# Antibody Recognition of a Streptococcus suis DUF1642 Domain-Containing Protein

Target sequence: MDGYEIEREKLYTVEIPDPNCLDVVTFLCKENGKVFIGGDIFWDELPNYNWKKEPENQLTESEIKQDFEWAWQFREEV

Starting antibody Fv, with heavy (HC) and light (LC) chains each numbered sequentially: VH: EVKLVESGGGLGQPGGSLRLSCATSGFTFSNHAINWARQPPGKALEWLGFIRSKAKGGTTEYSASVKGRFTISRDNSQGILYLQMNTLRAEDSATYYCARFTNTEYSYWGQGTSVTVSS VL: DVLMTQTPLSLPVSLGDQASISCRFSQSPPYENAYKRVEWYLQKSGQSPKLLIYKASNRASGVPDRFSGSGSGTDFTLKISRVEAEDLGVYYCFQRFQIPPTFGGGTKLEIK

Predicted starting complex, target first:
């Protein structure tokens, strides 16, 4: 019954490697349908905060590959 | 309940030194960066510096206004933050606050301690 | 360093008025999502600063819905839809997307 099947595309986070900075993480984000390279500084974060749990940082394969196919190699399945 | 309490303020002389303390409770102190800020009478808030958590190496950053003169340190076993103020100037006269920022709906500040540097 | 220019410096109002406070950065933030590290504080006379808005638009704990934050890029705004007596004091914008963190110069909300 196709109408009852939950078709949830797999979601991924994509961290862009930056080995030179411990306080900053760079990652793909989505806002208003647009995927872009974002970042954040985590020098004062709560111990349990996890940027990977934010919905705007969880992307489908097609969303990533549209403009950032080179970053697909850095994906982590949610 | 998270609590920060500053102490050690008072009268200082130009060129002298003063040490402020920030006693903390209600959270695991060593897990968090803690900041110092100040406010001269009738003027804007100014961020002064922070010390990173133990996991981030306990390193410090300073505003240009105090770098080289002030030193932030922490005692993780007692949950106490320090500000060592050397080479005091009249413009260091202010209320000094310690603060913990969280990027959540909470921000924690002490009530402040007053420092006056005589001219 | 990011210079945060607040306007106006003083904002006289009558109770019940709408108030609007602007914060402008001297340089573009390093990332498009840097707005998530922009905050607003209220400092009442004789008190420590209290968080009003975090992540540019989210109200802090216990903050009434008459407060709203907005903005992106270099321009951010705090609005108060109906000023009440407990809203009087000095408002500061604050950025933590770049070291060193910096405060705006403050806007004093006061009665006409």
């Amino acid at each position: 019954m196709d109408g009852y099947e939950i078709e949830r595309e797999k979601l991924y986070t994509v961290e862009i490697p930056d080995p030179n900075c411990l306080d900053v993480v760079t990652f793909l984000c989505k806002e208003n349908g647009k995927v872009f390279i974002g970042g954040d500084i985590f020098w004062d974060e709560l111990p349990n905060y996890n940027w990977k749990k934010e919905p705007e940082n969880q992307l489908t394969e097609s969303e990533i590959k549209q403009d950032f196919e080179w970053a697909w190699q850095f994906r982590e399945e949610v | 309940e998270v609590k920060l309490v500053e102490s050690g303020g008072g009268l200082g002389q130009p060129g002298g030194s003063l040490r402020l303390s920030c006693a903390t409770s209600g959270f695991t102190f060593s897990n968090h960066a803690i900041n110092w800020a100040r406010q001269p009478p009738g003027k804007a808030l100014e961020w002064l510096g922070f010390i990173r958590s133990k996991a981030k190496g306990g390193t410090t950053e300073y505003s240009a206004s105090v770098k080289g003169r002030f030193t932030i340190s922490r005692d993780n076993s007692q949950g106490i933050l320090y500000l060592q103020m050397n080479t005091l100037r009249a413009e260091d006269s202010a209320t000094y606050y310690c603060a913990r920022f969280t990027n959540t709906e909470y921000s924690y500040w002490g009530q402040g301690t007053s420092v006056t540097v005589s001219s | 360093d990011v210079l945060m220019t607040q306007t106006p410096l003083s904002l006289p109002v009558s109770l019940g008025d709408q108030a609007s406070i602007s914060c402008r950065f001297s340089q573009s933030p390093p990332y498009e999502n840097a707005y998530k590290r922009v905050e607003w504080y209220l400092q009442k006379s004789g008190q420590s600063p209290k968080l009003l808005i975090y992540k540019a638009s989210n109200r802090a704990s216990g903050v009434p819905d008459r407060f709203s934050g907005s903005g992106s890029g270099t321009d951010f705004t705090l609005k108060i839809s109906r000023v009440e007596a407990e809203d009087l004091g000095v408002y500061y914008c604050f950025q933590r997307f770049q070291i060193p963190p910096t405060f705006g110069g403050g806007t004093k909300l006061e009665i006409k």

All structures and binding effects here are computed, and none has been checked by experiment.

## HC T102Y + LC Y31N + LC I99S

HC T102 rests against target L46, LC Y31 covers target G38 and G39, and LC I99 grazes target I41 and W43. Computed binding goes down sharply, so the starting antibody remains the working design. The variant has no reliable placement on the target, leaving the cause unresolved.

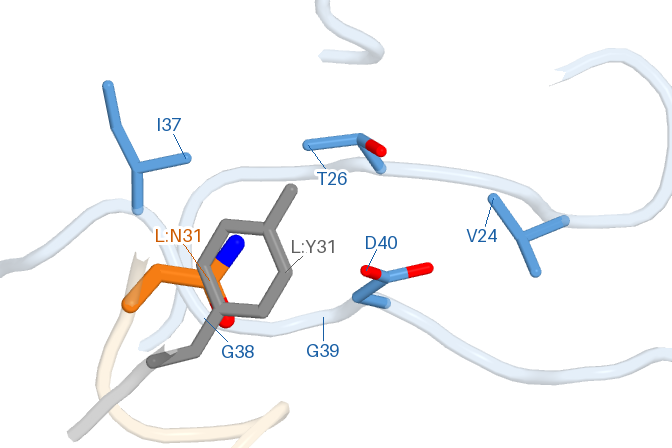
LC Y31N near target G38 and G39, with the old side chain gray, the new one orange and target residues blue. These views use one predicted model apiece and draw its polar contacts as dashes; a bond that most other predictions lack is treated as absent in the text.

## LC Y31F + LC E32L + LC I99R

LC Y31 and I99 change again, now with LC E32, which lies against target F36. Predicted affinity increases, and this becomes the working design.

LC F31 adds target V24 to its glycine contacts, and LC L32 offers target F36 a nonpolar partner. LC R99 forms a salt bridge with target D23 and leans on W43. Better hydrophobic and charge matching probably outweigh a lost hydrogen bond from HC K56 to target L22, though no change is tested alone.

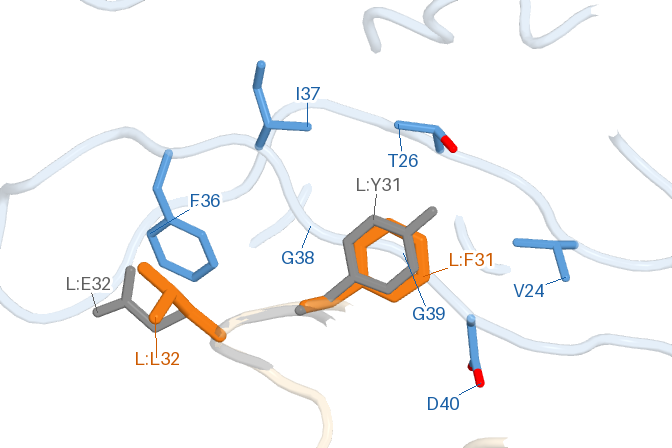
LC Y31F + LC E32L beside target V24, F36, G38 and G39.

## LC L32D + LC N33Y

Both original residues touch target F36, and LC N33 also meets target G38 and hydrogen-bonds to the G39 backbone. The variant is predicted to bind much worse, with no dependable pose. A charge beside an aromatic ring may be costly, as may a bulky replacement for a compact backbone partner.

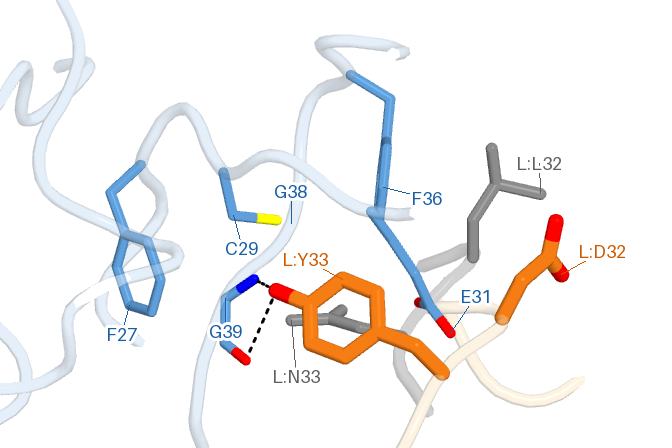
LC L32D + LC N33Y near target F36, G38 and G39.

## HC F101Y + LC R99S + LC P101V

HC F101 brushes target D44, LC R99 pairs with target D23, and both LC R99 and P101 contact target W43. The modelled interaction gets weaker. HC Y101 grazes target E45 and L46, and LC V101 still meets target W43, but LC S99 has no lasting partner. Losing the arginine's charge and reach is a likely cause.

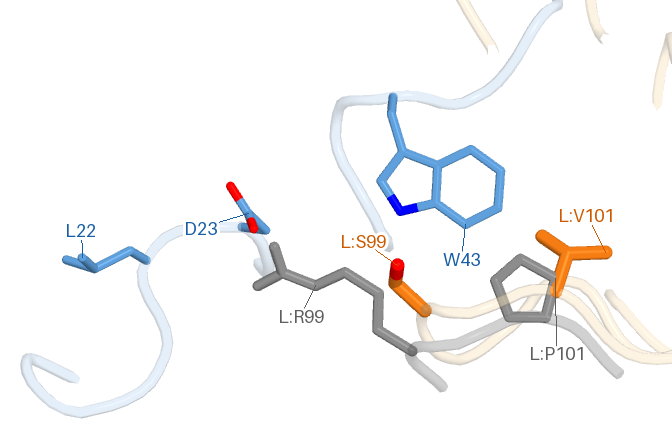
LC R99S + LC P101V with target D23 and W43.

## HC K56T + LC R37S

HC K56 only skims target F42, whereas LC R37 forms salt bridges with target D40 and D44 and hydrogen-bonds to the I41 backbone. Predicted affinity decreases. HC T56 loses contact, LC S37 scarcely reaches target D40, and the antibody shifts. Serine seems unable to anchor this acidic stretch.

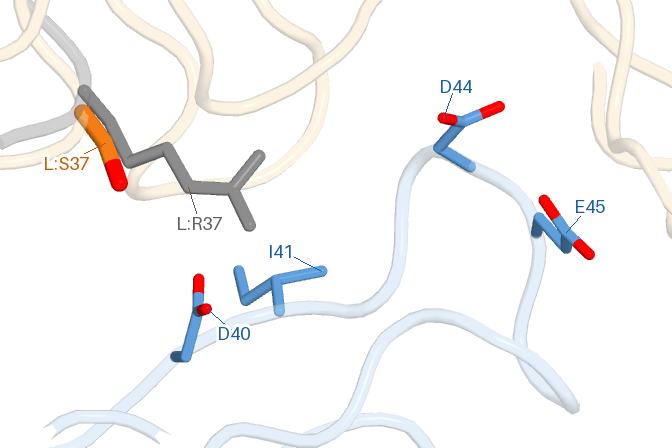
LC R37S facing target D40, I41 and D44.

## LC K36R + LC R37Q + LC R96P

All three original residues form salt bridges: LC K36 with target E56, LC R37 with target D40 and D44, and LC R96 with target D44. Computed binding goes down. In a shifted pose, LC R36 pairs with target E31, LC Q37 brushes target G39 and D40, and LC P96 meets target I41. The new pairing apparently cannot compensate for removing two positive charges from the acidic patch.

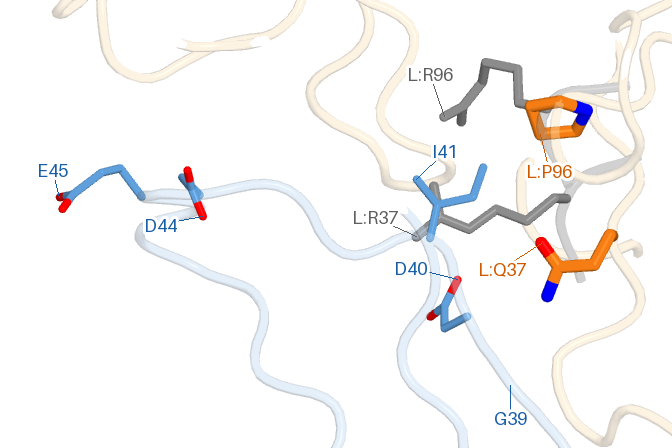
LC R37Q + LC R96P near target D40, I41 and D44.

## HC S107A + LC Y35H

HC S107 has no regular target partner, while LC Y35 lies against target E31 and hydrogen-bonds to it. The variant is predicted to bind better and becomes the working design.

LC H35 preserves the hydrogen bond with a smaller ring, and HC A107 stays out of contact. LC F31 gains target D40, while LC K36 loses its salt bridge to target E56. These contacts do not clearly explain the gain.

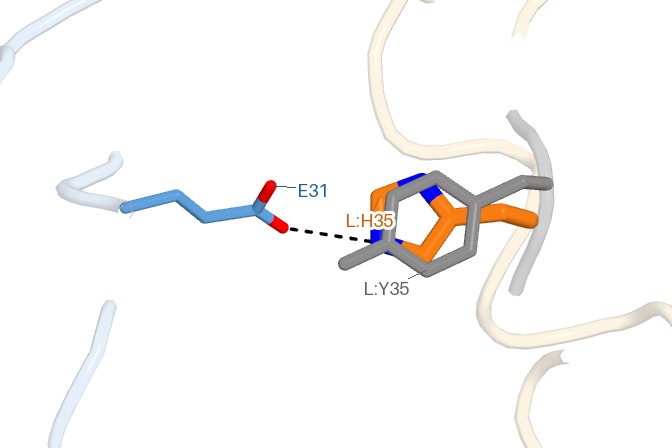
LC Y35H beside target E31.

## HC R52Y + LC F31K + LC L32W

HC R52 grazes target W43, LC F31 covers target V24, G39 and D40, and LC L32 meets target F36. The modelled interaction gets far weaker, and no trustworthy arrangement emerges. Lysine may substitute poorly for a flat ring, or tryptophan may crowd the target's strand.

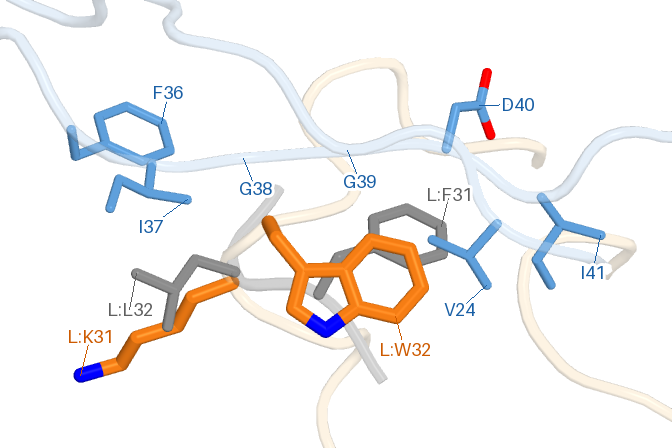
LC F31K + LC L32W near target V24, F36, G39 and D40.

## LC F31Q + LC Q98S + LC R99K

LC F31 lies over target V24, G39 and D40, LC Q98 skims target W43, and LC R99 engages target D23 and W43. Predicted affinity decreases greatly.

LC K99 retains both partners and LC S98 remains peripheral. LC Q31 touches target G38 and G39 but misses V24 and D40, suggesting that the ring's broad nonpolar face matters, although the other changes may contribute.

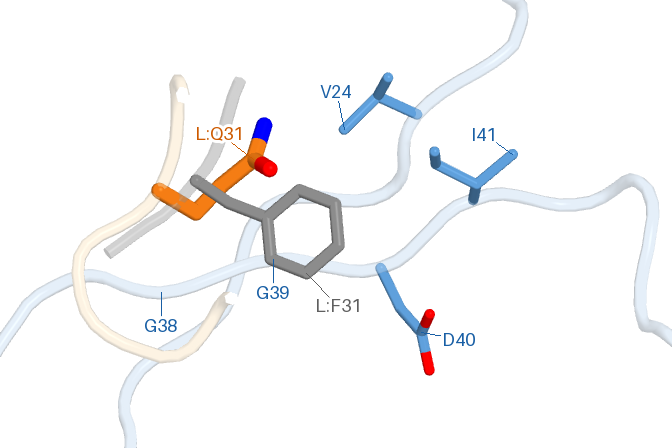
LC F31Q with target V24, G38, G39 and D40.

## HC S53R + LC R99Y + LC P101Y

HC S53 makes no persistent contact, while LC R99 and P101 both meet target W43, the arginine also pairing with target D23. Computed binding goes down steeply. HC R53 hydrogen-bonds to the backbone of target D44, LC Y99 meets target I41, and LC Y101 makes only glancing contacts. Neither tyrosine engages target D23 or W43, which plausibly explains the drop.

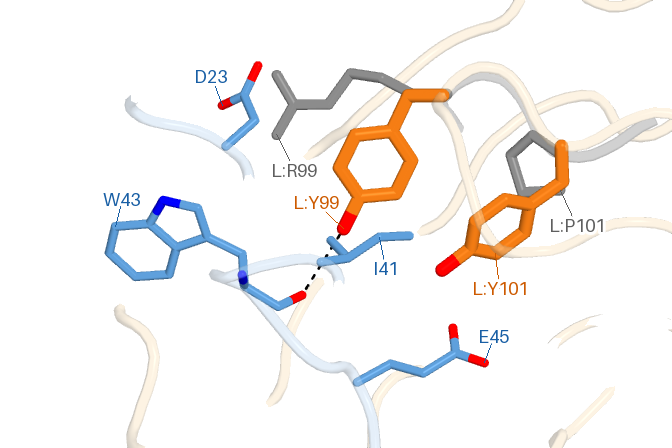
LC R99Y + LC P101Y near target D23, I41 and W43.

## HC N31D + HC T104Y + LC P101A

HC N31 brushes target P47, HC T104 has no stable partner, and LC P101 contacts target W43. The modelled interaction gets stronger, and all three changes enter the working design.

HC D31 settles against target P47, and HC Y104 reaches target L46 and hydrogen-bonds to E54. LC A101 retains target W43, now also contacted by HC W47, and HC R52 meets target D44. Tyrosine's ring and hydroxyl appear to suit a mixed nonpolar and polar surface, but its share of the gain is unknown.

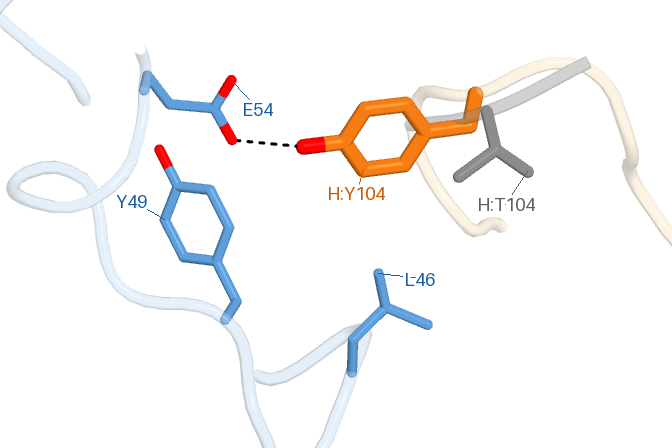
HC T104Y beside target L46, Y49 and E54.

## HC T102S + LC F31Y + LC N33H

HC T102 touches target L46, and LC F31 spans target V24 and G38 to D40. LC N33 fits against target C29, F36 and G38 while bonding to the G39 backbone. The variant is predicted to bind far worse and cannot be placed reliably. Such modest changes may disturb a tight fit, but no contacts show which is responsible.

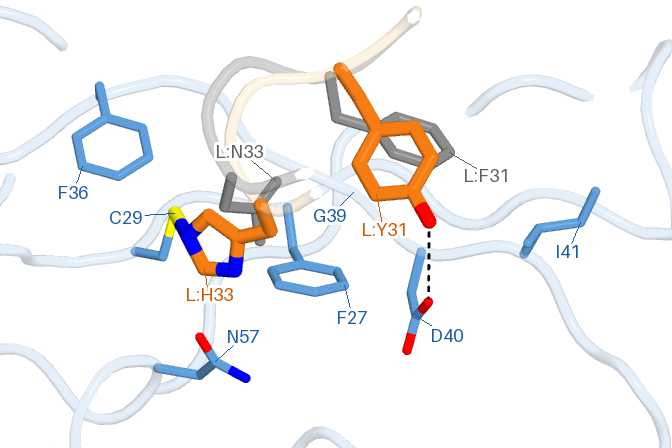
LC F31Y + LC N33H near target C29, F36, G39 and D40.

## HC F50Y + HC Y104R

HC F50 sits against target W43, and HC Y104 engages target L46 and E54. Predicted affinity decreases. Both replacements keep their partners, and HC R104 even forms a salt bridge with target E54, so the contacts leave the decline unexplained.

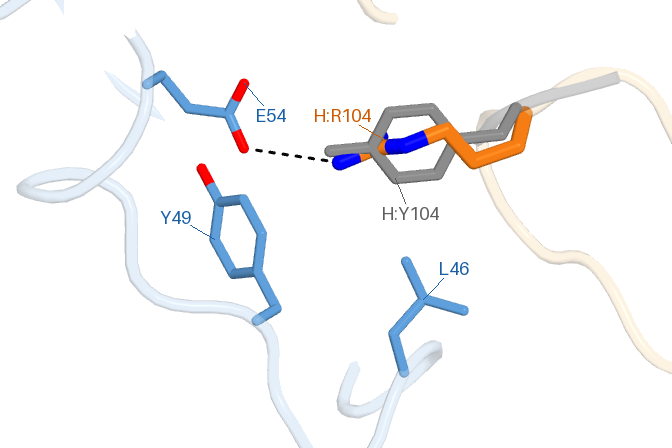
HC Y104R beside target L46, Y49 and E54.

## HC R100Y + LC F31N + LC A101G

HC R100 grazes target L46, LC F31 covers target V24 and G38 to D40, and LC A101 meets target W43. Computed binding goes down by a wide margin, and the pose is uncertain. Both LC changes remove nonpolar surface, which could loosen two parts of the interface together.

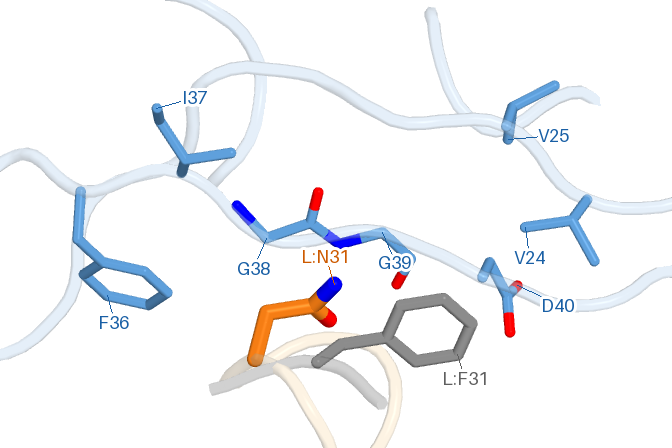
LC F31N, laid onto the working design's pose, near target V24, G38, G39 and D40.

## LC H35N + LC R99N

LC H35 hydrogen-bonds to target E31. LC R99 pairs with target D23, lies along I41 and W43, and bonds to the F42 backbone. The modelled interaction gets much weaker. Neither asparagine holds a contact, probably for lack of reach, and a new salt bridge from LC K36 to target D40 appears insufficient to compensate.

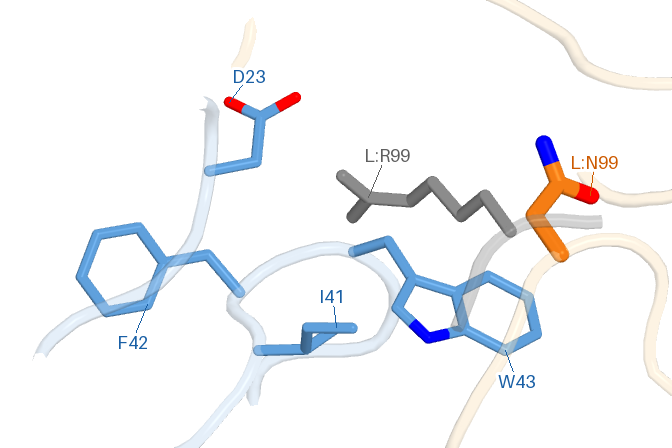
LC R99N with target D23, I41, F42 and W43.

## HC R52N + HC T102N

HC R52 pairs with target D23 and touches D44, while HC T102 rests on target L46. Predicted affinity decreases sharply. HC N52 merely brushes target F42, and HC N102 moves to target D44 and E45, bonding to the latter's backbone. LC R96 also loses its salt bridge to target E45. The lost charge pairs and nonpolar contact probably outweigh the new hydrogen bond.

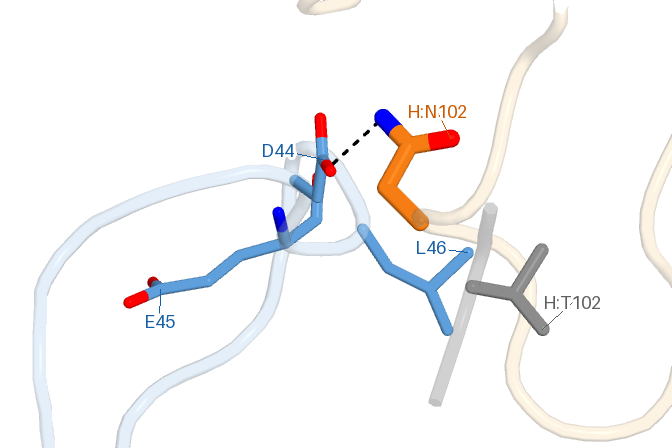
HC T102N near target D44, E45 and L46.

## The final design

The best design carries HC N31D + T104Y + S107A and LC Y31F + E32L + Y35H + I99R + P101A. It is predicted to bind far better than the starting antibody, with a confidently modelled interface.

Final sequence: VH: EVKLVESGGGLGQPGGSLRLSCATSGFTFSDHAINWARQPPGKALEWLGFIRSKAKGGTTEYSASVKGRFTISRDNSQGILYLQMNTLRAEDSATYYCARFTNYEYAYWGQGTSVTVSS VL: DVLMTQTPLSLPVSLGDQASISCRFSQSPPFLNAHKRVEWYLQKSGQSPKLLIYKASNRASGVPDRFSGSGSGTDFTLKISRVEAEDLGVYYCFQRFQRPATFGGGTKLEIK

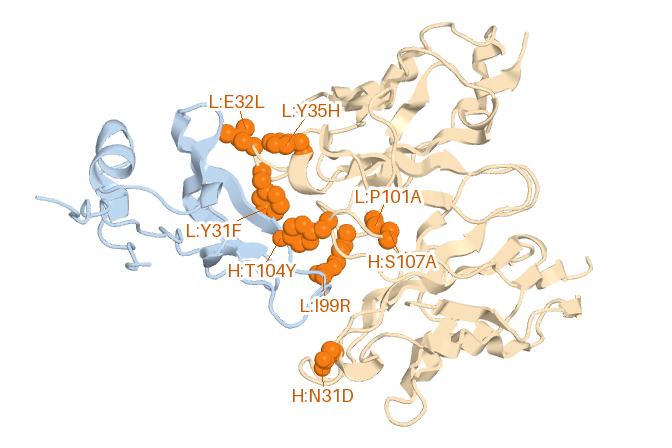
The final complex, with the target pale blue, the antibody pale orange and changed side chains as orange spheres.

## What the predictions favor

The predictions favor long, positive side chains facing the target's acids: HC R52 and LC R99 at target D23, LC R37 at target D40 and E45, and LC R96 at target E45.

Along the target's strands, they favor phenylalanine at LC 31, leucine at LC 32, a compact backbone partner in LC N33, and a hydrogen-bonding ring at LC 35. Target W43 is best accommodated by aromatic HC W47 and F50 together with small LC A101. HC T102 and Y104 cover target L46, while HC D31 and H32 meet target P47.

The changes to avoid are replacing the salt-bridging arginines with neutral residues, putting polar groups at LC 31, and enlarging LC 33. Because every trial combines changes, these preferences for individual positions remain inferences.